The surface covered by the binder on uracil-DNA glycosylase from Thermobifida fusca consisted mostly of loops, with short stretches of helix. It combined nonpolar patches of proline, methionine and phenylalanine with histidines, exposed backbone groups and several arginines. The binder was a helical miniprotein of 68 residues.

Target sequence: MVSAMPRPLHEIMESGWAEALEPVADRIAQMGDFLRQEVAEGRTYLPAGENVLRAFQQPFDQVRVLLVGQDPYPTPGHAVGLSFSVSPEVRRLPGSLRNIFLEYTQDLGYPMPSSGDLTPWAERGVLLLNRVLTVTPRKPGSHRGKGWEAVTDQAIRALAARGKPLVAILWGRDARSLRPLMPDVPCVESAHPSPMSAHHGFFGSRPFSRANALLEQQGAEPMDWRLP

Starting binder sequence: DYTDFTEEDFEVLHGYFELFFFENGIHVTFPGLDDDVMRRRFNRFMRPFMRYLRRNYPDDPDLRRFFR

Folding the sequences together gives this model.
Amino acid sequence: MVSAMPRPLHEIMESGWAEALEPVADRIAQMGDFLRQEVAEGRTYLPAGENVLRAFQQPFDQVRVLLVGQDPYPTPGHAVGLSFSVSPEVRRLPGSLRNIFLEYTQDLGYPMPSSGDLTPWAERGVLLLNRVLTVTPRKPGSHRGKGWEAVTDQAIRALAARGKPLVAILWGRDARSLRPLMPDVPCVESAHPSPMSAHHGFFGSRPFSRANALLEQQGAEPMDWRLP
Amino acid sequence: DYTDFTEEDFEVLHGYFELFFFENGIHVTFPGLDDDVMRRRFNRFMRPFMRYLRRNYPDDPDLRRFFR
């Protein structure tokens, strides 16, 4: 909904998120203007406009795990507004997601998921958040530094400030640089699951069972990571 | 030796790697690079990826340091 940025936040996202992100409402509006200008200049962006703020459609108060991505998949047809997730129609999974699923099966002992749709995680309180929420197709990182970071940093600060159980999963150096926004939140850290880097410590890192152990240390129920 | 790339280097390249995989129908997994055979296989795989970057993004300033 690129053109919907003039509206109050509660009209375009879940109400708890609308309150949490009010300090950056002007930045969200500016990003809407940025995207409209990109289209006016003949460039498209991913994900589809109705999915740009999709991570903020699940309740703010329900979030128990933060799982951070860098920016949307640059391949047309992949990005859906939730970090690492693709739609169930995608048959050949992105390489990072395939490695996530390999670790998921080893860590938790579940069968390989039938699709790359991570919506069940989002519905159960995993915030699947890219730090940068849009990208020009085929141009990875192209919207870095355009203003999304102020919005997503505020989202992370607001989650950390709730005083409720929370675990952050931080894959790669860029994600780990977010730790100062969350000084009291336990983090599960490893290399990024990309095929370029997964062998440098992503495989064997057991992020799902470790996140559950940290939730339990905070007195919370473990996350149900099972995917169909 | 591409196994000596830093974590920051790989983070620049993640999305380009996803494009390369998709466009060429390639799927690889490297379970570990703890011996010379696996290091050579990784480097042999990375060479066509670097050619893909040079061909498709020859003037991209974010990729310039990888073309040397």

All structures and binding effects described here were predicted by computation, and none was measured. At each step, replacements were made in the parent sequence, meaning the best binder up to that point, which was retained unless otherwise stated.

## Step 1: His14Ser

Introducing His14Ser produced a large decline in predicted binding. In the binder's first helix, His14 had rested against target His192 and Ser194 and hydrogen-bonded to both. The variant could not be placed reliably on the target, suggesting that serine, although able to form hydrogen bonds, was too small to fill this site.

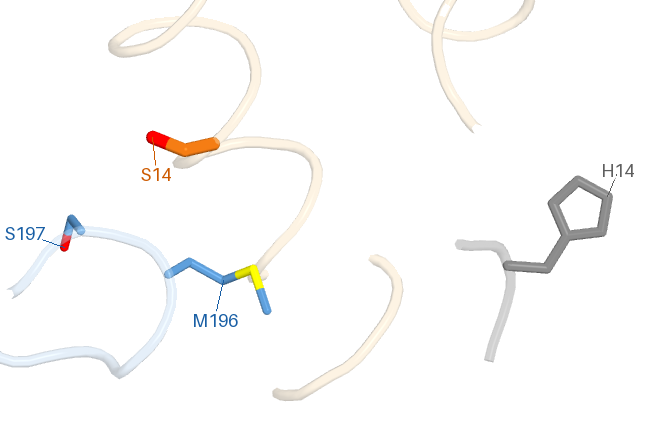
His14Ser near target Met196 and Ser197, with the old binder laid onto the new pose (old side chain gray, new side chain orange, target residues blue). Only one of the repeated predictions is pictured each time, with dashes for its possible hydrogen bonds; the description keeps to bonds found in a majority of the models.

## Step 2: Phe10Gln + Glu11Lys

With Phe10Gln + Glu11Lys, affinity was expected to fall sharply. Binder Phe10 had covered target Met196, Ser197 and His200, while binder Glu11 had hydrogen-bonded to the backbone of target Arg173 and Asp174. No dependable binding mode remained. Either the loss of the ring or a positive charge beside the target arginine could have been responsible.

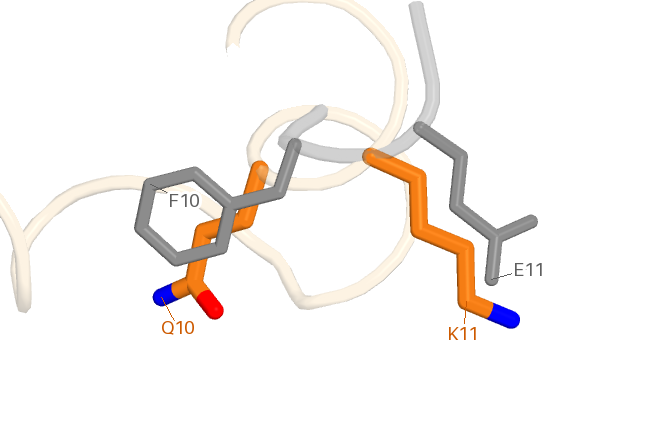
Phe10Gln + Glu11Lys, with the old binder laid onto the new pose.

## Step 3: Phe10Tyr

The Phe10Tyr mutant looked equivalent to the parent sequence in predicted binding. Tyrosine preserved the ring's packing and added a hydrogen bond to target His200. Elsewhere, binder His14 exchanged its hydrogen bonds to target His192 and Ser194 for one to target Gln70, so gains and losses may have balanced.

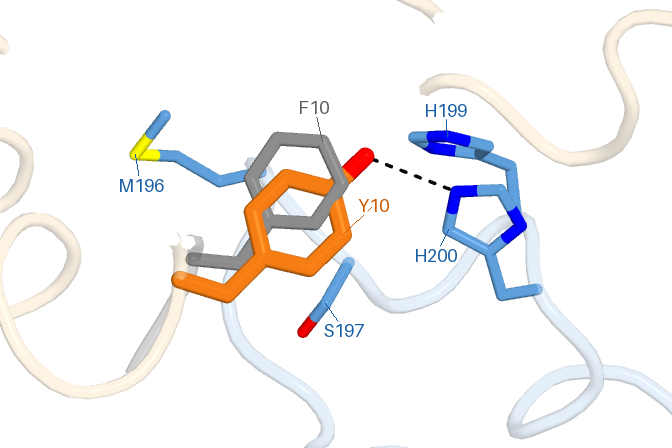
Phe10Tyr beside target Met196, Ser197, His199 and His200.

## Step 4: Glu8Gln + Gly15Phe

In the Glu8Gln + Gly15Phe variant, modelled binding was weaker than in the parent sequence. Binder Gln8 still touched target Arg173 but lacked the charge for the former salt bridge. Binder Phe15 reached target Asp71, Tyr73, Pro74 and Pro140, where glycine had made little contact. The added packing either failed to compensate or itself crowded the helix.

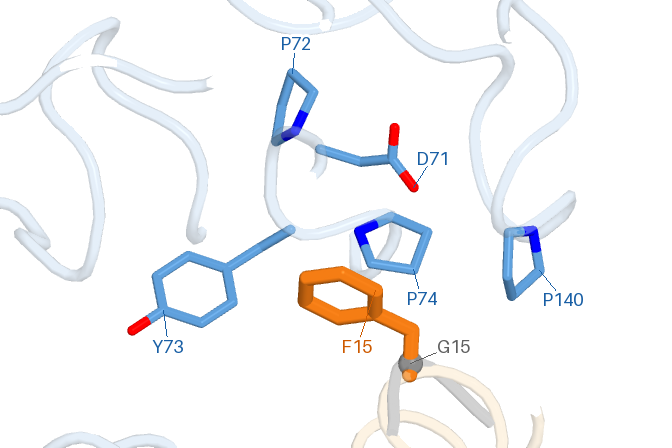
Gly15Phe among target Asp71, Tyr73, Pro74 and Pro140.

## Step 5: Met38Phe + Asp62Arg

Introducing Met38Phe + Asp62Arg gave a slight improvement in predicted binding, and both replacements were carried forward. Neither original residue had engaged the target consistently. From the binder's second helix, Phe38 now lay against target His199 and His200. From the third, Arg62 hydrogen-bonded to the backbone of target Pro140, despite the nearby positive charge of target Arg144. Either new contact could have supplied the gain.

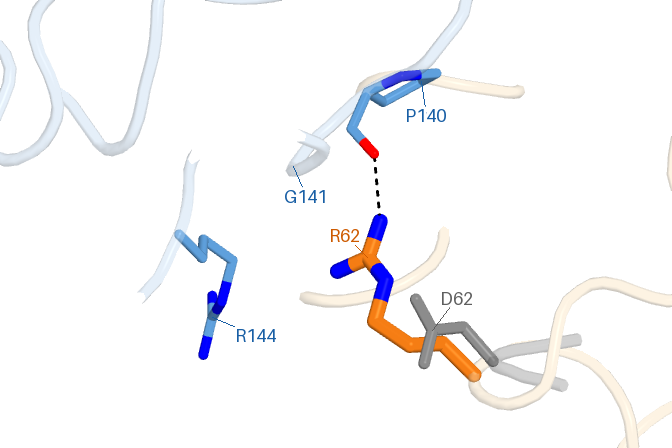
Asp62Arg beside target Pro140, Gly141 and Arg144.

## Step 6: Tyr16Met

With Tyr16Met, affinity was expected to decrease. Both side chains contacted target Pro140, so the identity of the partner did not explain the result. Aromatic rings often stack favorably on proline, and a flexible methionine may have been a poor substitute for that flat face.

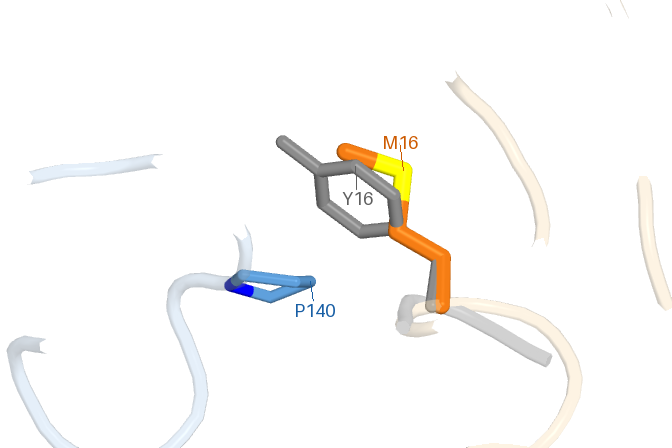
Tyr16Met beside target Pro140.

## Step 7: Tyr16Trp + Phe30Thr

The Tyr16Trp + Phe30Thr mutant appeared neutral in the predictions. Tryptophan maintained the contact with target Pro140, consistent with a preference for an aromatic ring. Binder loop position 30 only grazed the surface around target His199 and Phe203, before and after, which probably made its ring dispensable.

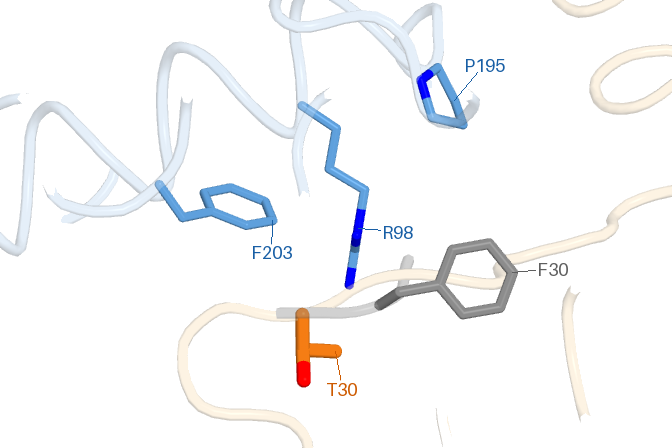
Phe30Thr near target Arg98, Pro195 and Phe203.

## Step 8: His14Phe

In the His14Phe variant, computed binding was slightly stronger, and this design became the parent sequence. Phenylalanine gave up the hydrogen bonds to target His192 and Ser194, but stayed against both residues and extended to target Met196 and Ser197. Together with the serine result, this suggested that filling the site with a ring mattered more than hydrogen bonding.

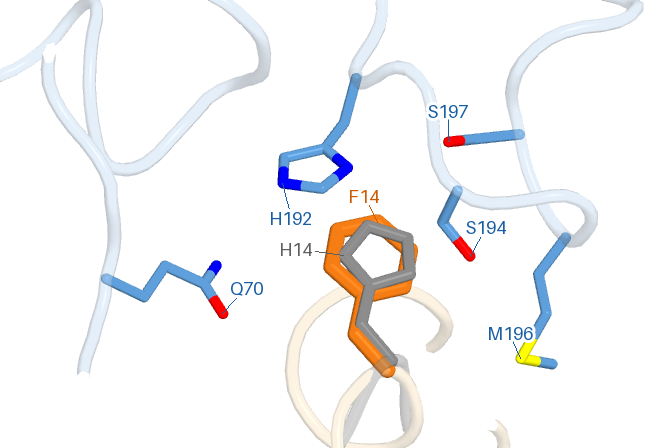
His14Phe among target Gln70, His192, Ser194, Met196 and Ser197.

## Step 9: Phe14Val + Leu19Asp

Introducing Phe14Val + Leu19Asp caused a steep decline in predicted binding, and the binder's position became uncertain. Valine removed the ring beside target His192. Aspartate put a short, charged group where binder Leu19 had nestled among target Pro74, Thr75, Arg138 and Pro140. Both plausibly disrupted nonpolar packing, but their effects were not separated.

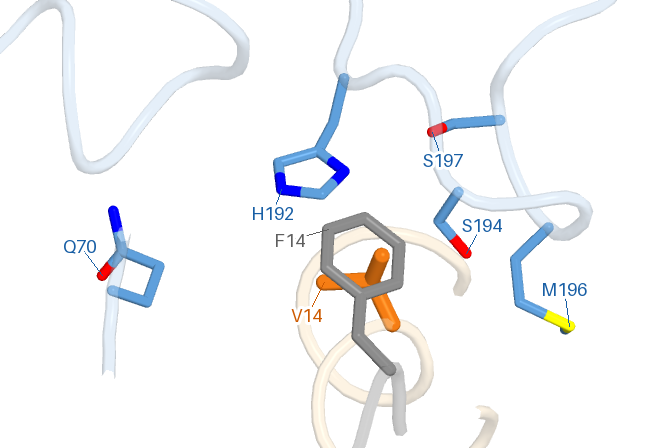
Phe14Val near target His192, Ser194, Met196 and Ser197.

## Step 10: Phe21Ser + Val28Gln + Phe38Thr

With Phe21Ser + Val28Gln + Phe38Thr, affinity was expected to stay about level. Binder position 21 lost its contact with target Gly95, position 28 remained marginal, and position 38 released target His199 and His200. Meanwhile, binder Glu18 moved its hydrogen bonds from target Gly95 and Ser96 to target Thr75 and His78. Neither of the replaced rings seemed essential in this combination.

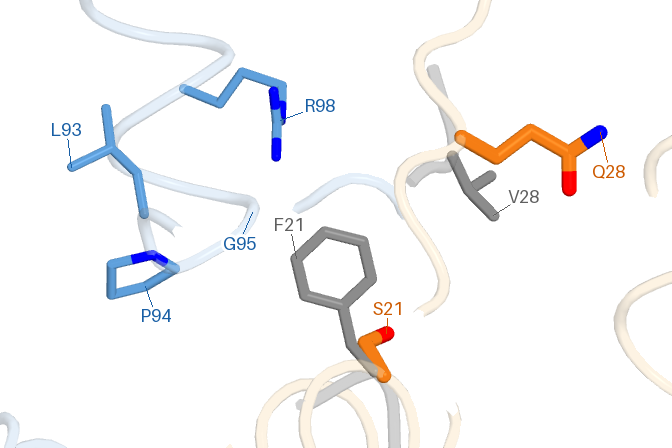
Phe21Ser + Val28Gln near target Pro94, Gly95 and Arg98.

## Step 11: Phe17Gly + Leu19Lys + His27Trp

The Phe17Gly + Leu19Lys + His27Trp mutant looked far poorer in predicted binding, and no reliable complex emerged. Glycine removed the side chain covering target Pro195 and Met196 and may have loosened the binder's helix. Lysine brought positive charge toward target Arg138, while tryptophan enlarged a binder loop residue that had touched target Arg92. Any of these could have contributed.

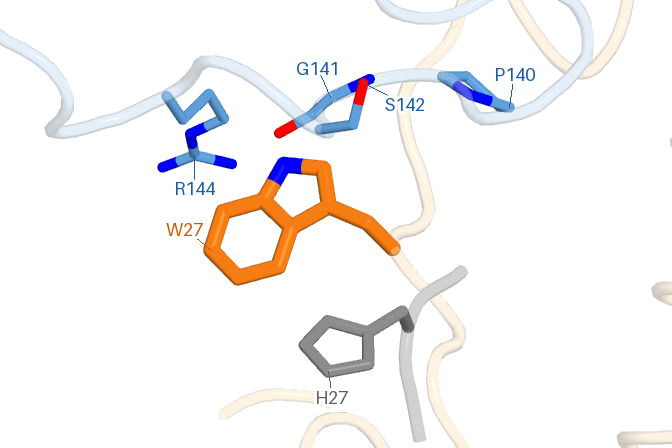
His27Trp near target Pro140, Gly141 and Arg144, with the old binder laid onto the new pose.

## Step 12: Tyr16Phe + Phe22Tyr

In the Tyr16Phe + Phe22Tyr variant, modelled binding was about as strong as in the parent sequence. Binder Phe16 stayed on target Pro140, and binder Tyr22 kept the contacts with target Thr75, His78 and Arg92. With the rings preserved, removing one hydroxyl and adding another apparently mattered little.

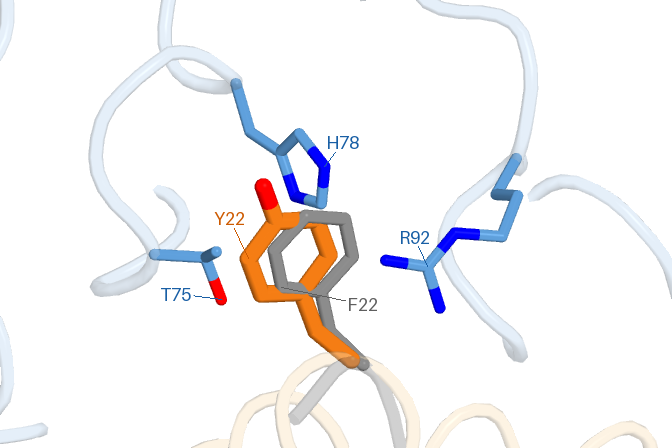
Phe22Tyr beside target Thr75, His78 and Arg92.

## Step 13: Phe10Ile + Phe17Ala + Phe38Asp

Introducing Phe10Ile + Phe17Ala + Phe38Asp led to a large loss of predicted binding and left the interface poorly defined. Binder Phe10 and Phe17 had both lain against target Met196, so shrinking them together may have uncovered this nonpolar patch. Losing the binder's ring at position 38 had been tolerated earlier, although aspartate could have carried its own penalty.

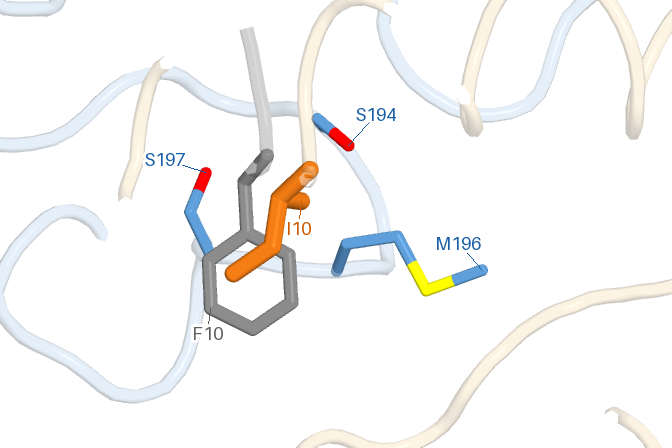
Phe10Ile near target Ser194, Met196 and Ser197.

## Step 14: Glu11Asn + Pro31Ile + Arg62Asp

With Glu11Asn + Pro31Ile + Arg62Asp, affinity was expected to fall. The shorter binder Asn11 hydrogen-bonded to target Asp174 but lost glutamate's hold on the backbone of target Arg173 and Asp174. Binder Asp62 no longer reached target Pro140 and Gly141, whereas binder Ile31 still met target Phe203. The lost backbone hydrogen bonds were thus a plausible cause.

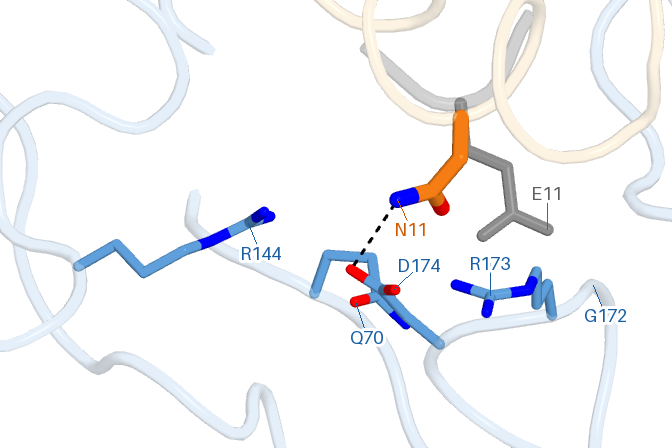
Glu11Asn near target Gly172, Arg173 and Asp174.

## Step 15: Glu18Gln + Met46Ala + Phe49Ile

The Glu18Gln + Met46Ala + Phe49Ile mutant appeared much weaker in the predictions, with no trustworthy placement on the target. Binder Glu18 had hydrogen-bonded to target Gly95 and Ser96, at a helix end likely to favor a carboxylate over a neutral amide. Binder Met46 and Phe49 had covered target Met196 from the second helix. The polar and nonpolar losses could not be distinguished.

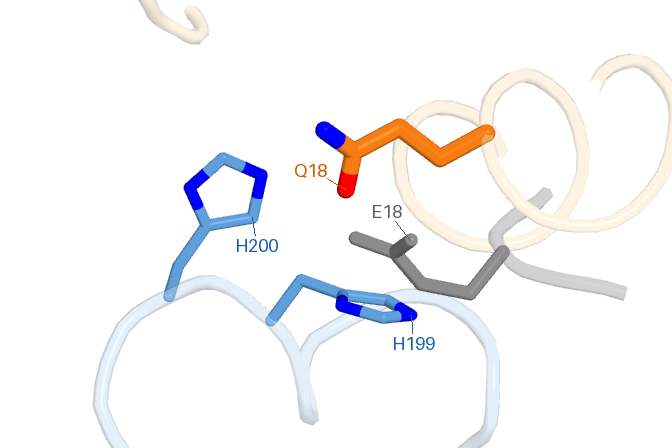
Glu18Gln near target His199 and His200, with the old binder laid onto the new pose.

## Step 16: Phe17Asn + Arg62Ala

In the Phe17Asn + Arg62Ala variant, computed binding was far weaker than in the parent sequence, and the arrangement of the complex was uncertain. Asparagine offered a polar group to target Pro195 and Met196, while alanine could not reproduce arginine's hydrogen bond to target Pro140. Because earlier designs had formed defined interfaces without that arginine, binder position 17 was the likelier cause.

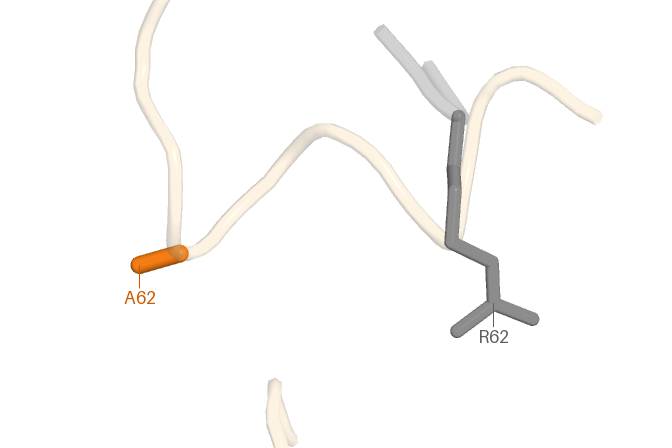
Arg62Ala, with the old binder laid onto the new pose.

## Step 17: Phe17Leu + His27Asp + Pro31Ala

Introducing Phe17Leu + His27Asp + Pro31Ala improved predicted binding, and all three replacements were carried forward. Binder Leu17 preserved the packing against target Pro195 and Met196, suggesting that a sizeable aliphatic group sufficed. Binder position 27 left target Arg92 and, as aspartate, formed a salt bridge with target Arg98. Binder Ala31 stayed on target Phe203, while binder Phe22 lost touch with target His78 and Arg92. The new charge pair was a reasonable explanation for the gain, but it was not tested alone.

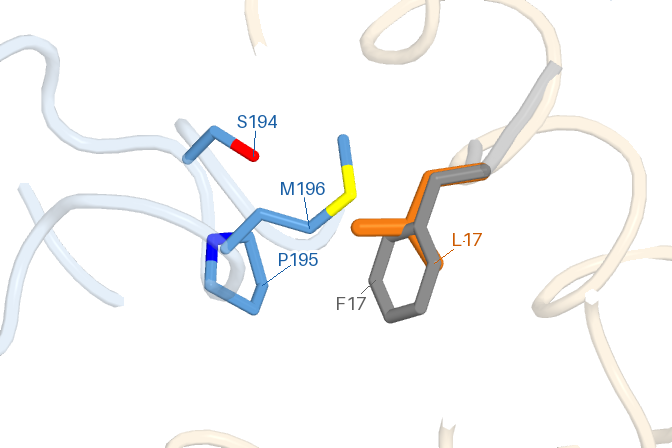
Phe17Leu beside target Ser194, Pro195 and Met196.

## Step 18: Glu23Asp

With Glu23Asp, affinity was expected to remain essentially unchanged. The shorter acid kept the salt bridge to target Arg138, which seemed to accept either length. Binder Glu8 lost its salt bridge to target Arg173 without evident cost, so the same loss may not have fully explained step 4.

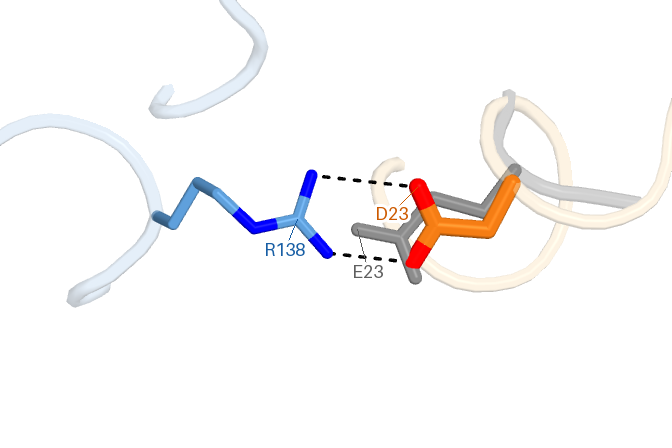
Glu23Asp beside target Arg138.

## The resulting design and the target's preferences

The best design overall was that of step 17, which combined His14Phe + Phe17Leu + His27Asp + Pro31Ala + Met38Phe + Asp62Arg. Its interface was modelled with confidence, and its predicted binding was far better than that of the starting sequence.

Final binder sequence: DYTDFTEEDFEVLFGYLELFFFENGIDVTFAGLDDDVFRRRFNRFMRPFMRYLRRNYPDDPRLRRFFR

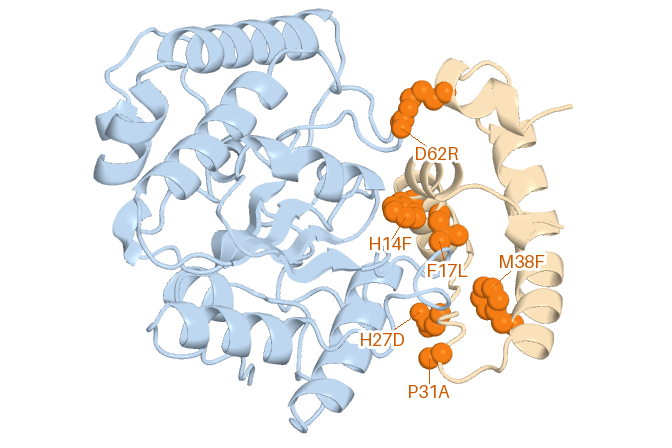
The whole final complex, with the target pale blue, the binder pale orange and side chains that differ from the start as orange spheres.

The predictions favored a binder whose first helix covered the target loop from His192 to Ser197 with substantial nonpolar side chains. These were phenylalanine or tyrosine at binder position 10, a ring at 14, preferably phenylalanine, and leucine or phenylalanine at 17, supported by Met46 in the second helix. Around target Pro140, the predictions favored an aromatic residue at binder position 16 and the retention of Leu19.

The favored polar contacts joined binder Glu11 and Glu18 to exposed target backbone, and acids at binder positions 23 and 27 to target Arg138 and Arg98, respectively. Binder Arg62 added a further backbone contact. Most of these assignments rested on combined replacements and remained inferences. Binder positions 21, 28, 30 and 38 appeared more permissive.

The clearest replacements to avoid, each tested alone, were serine at binder position 14 and methionine at 16. The predictions also disfavored combinations that removed the ring at 10, placed a small or polar residue at 17, put a charge at 19, added bulk at 15, or gave up the glutamate at 11 or 18.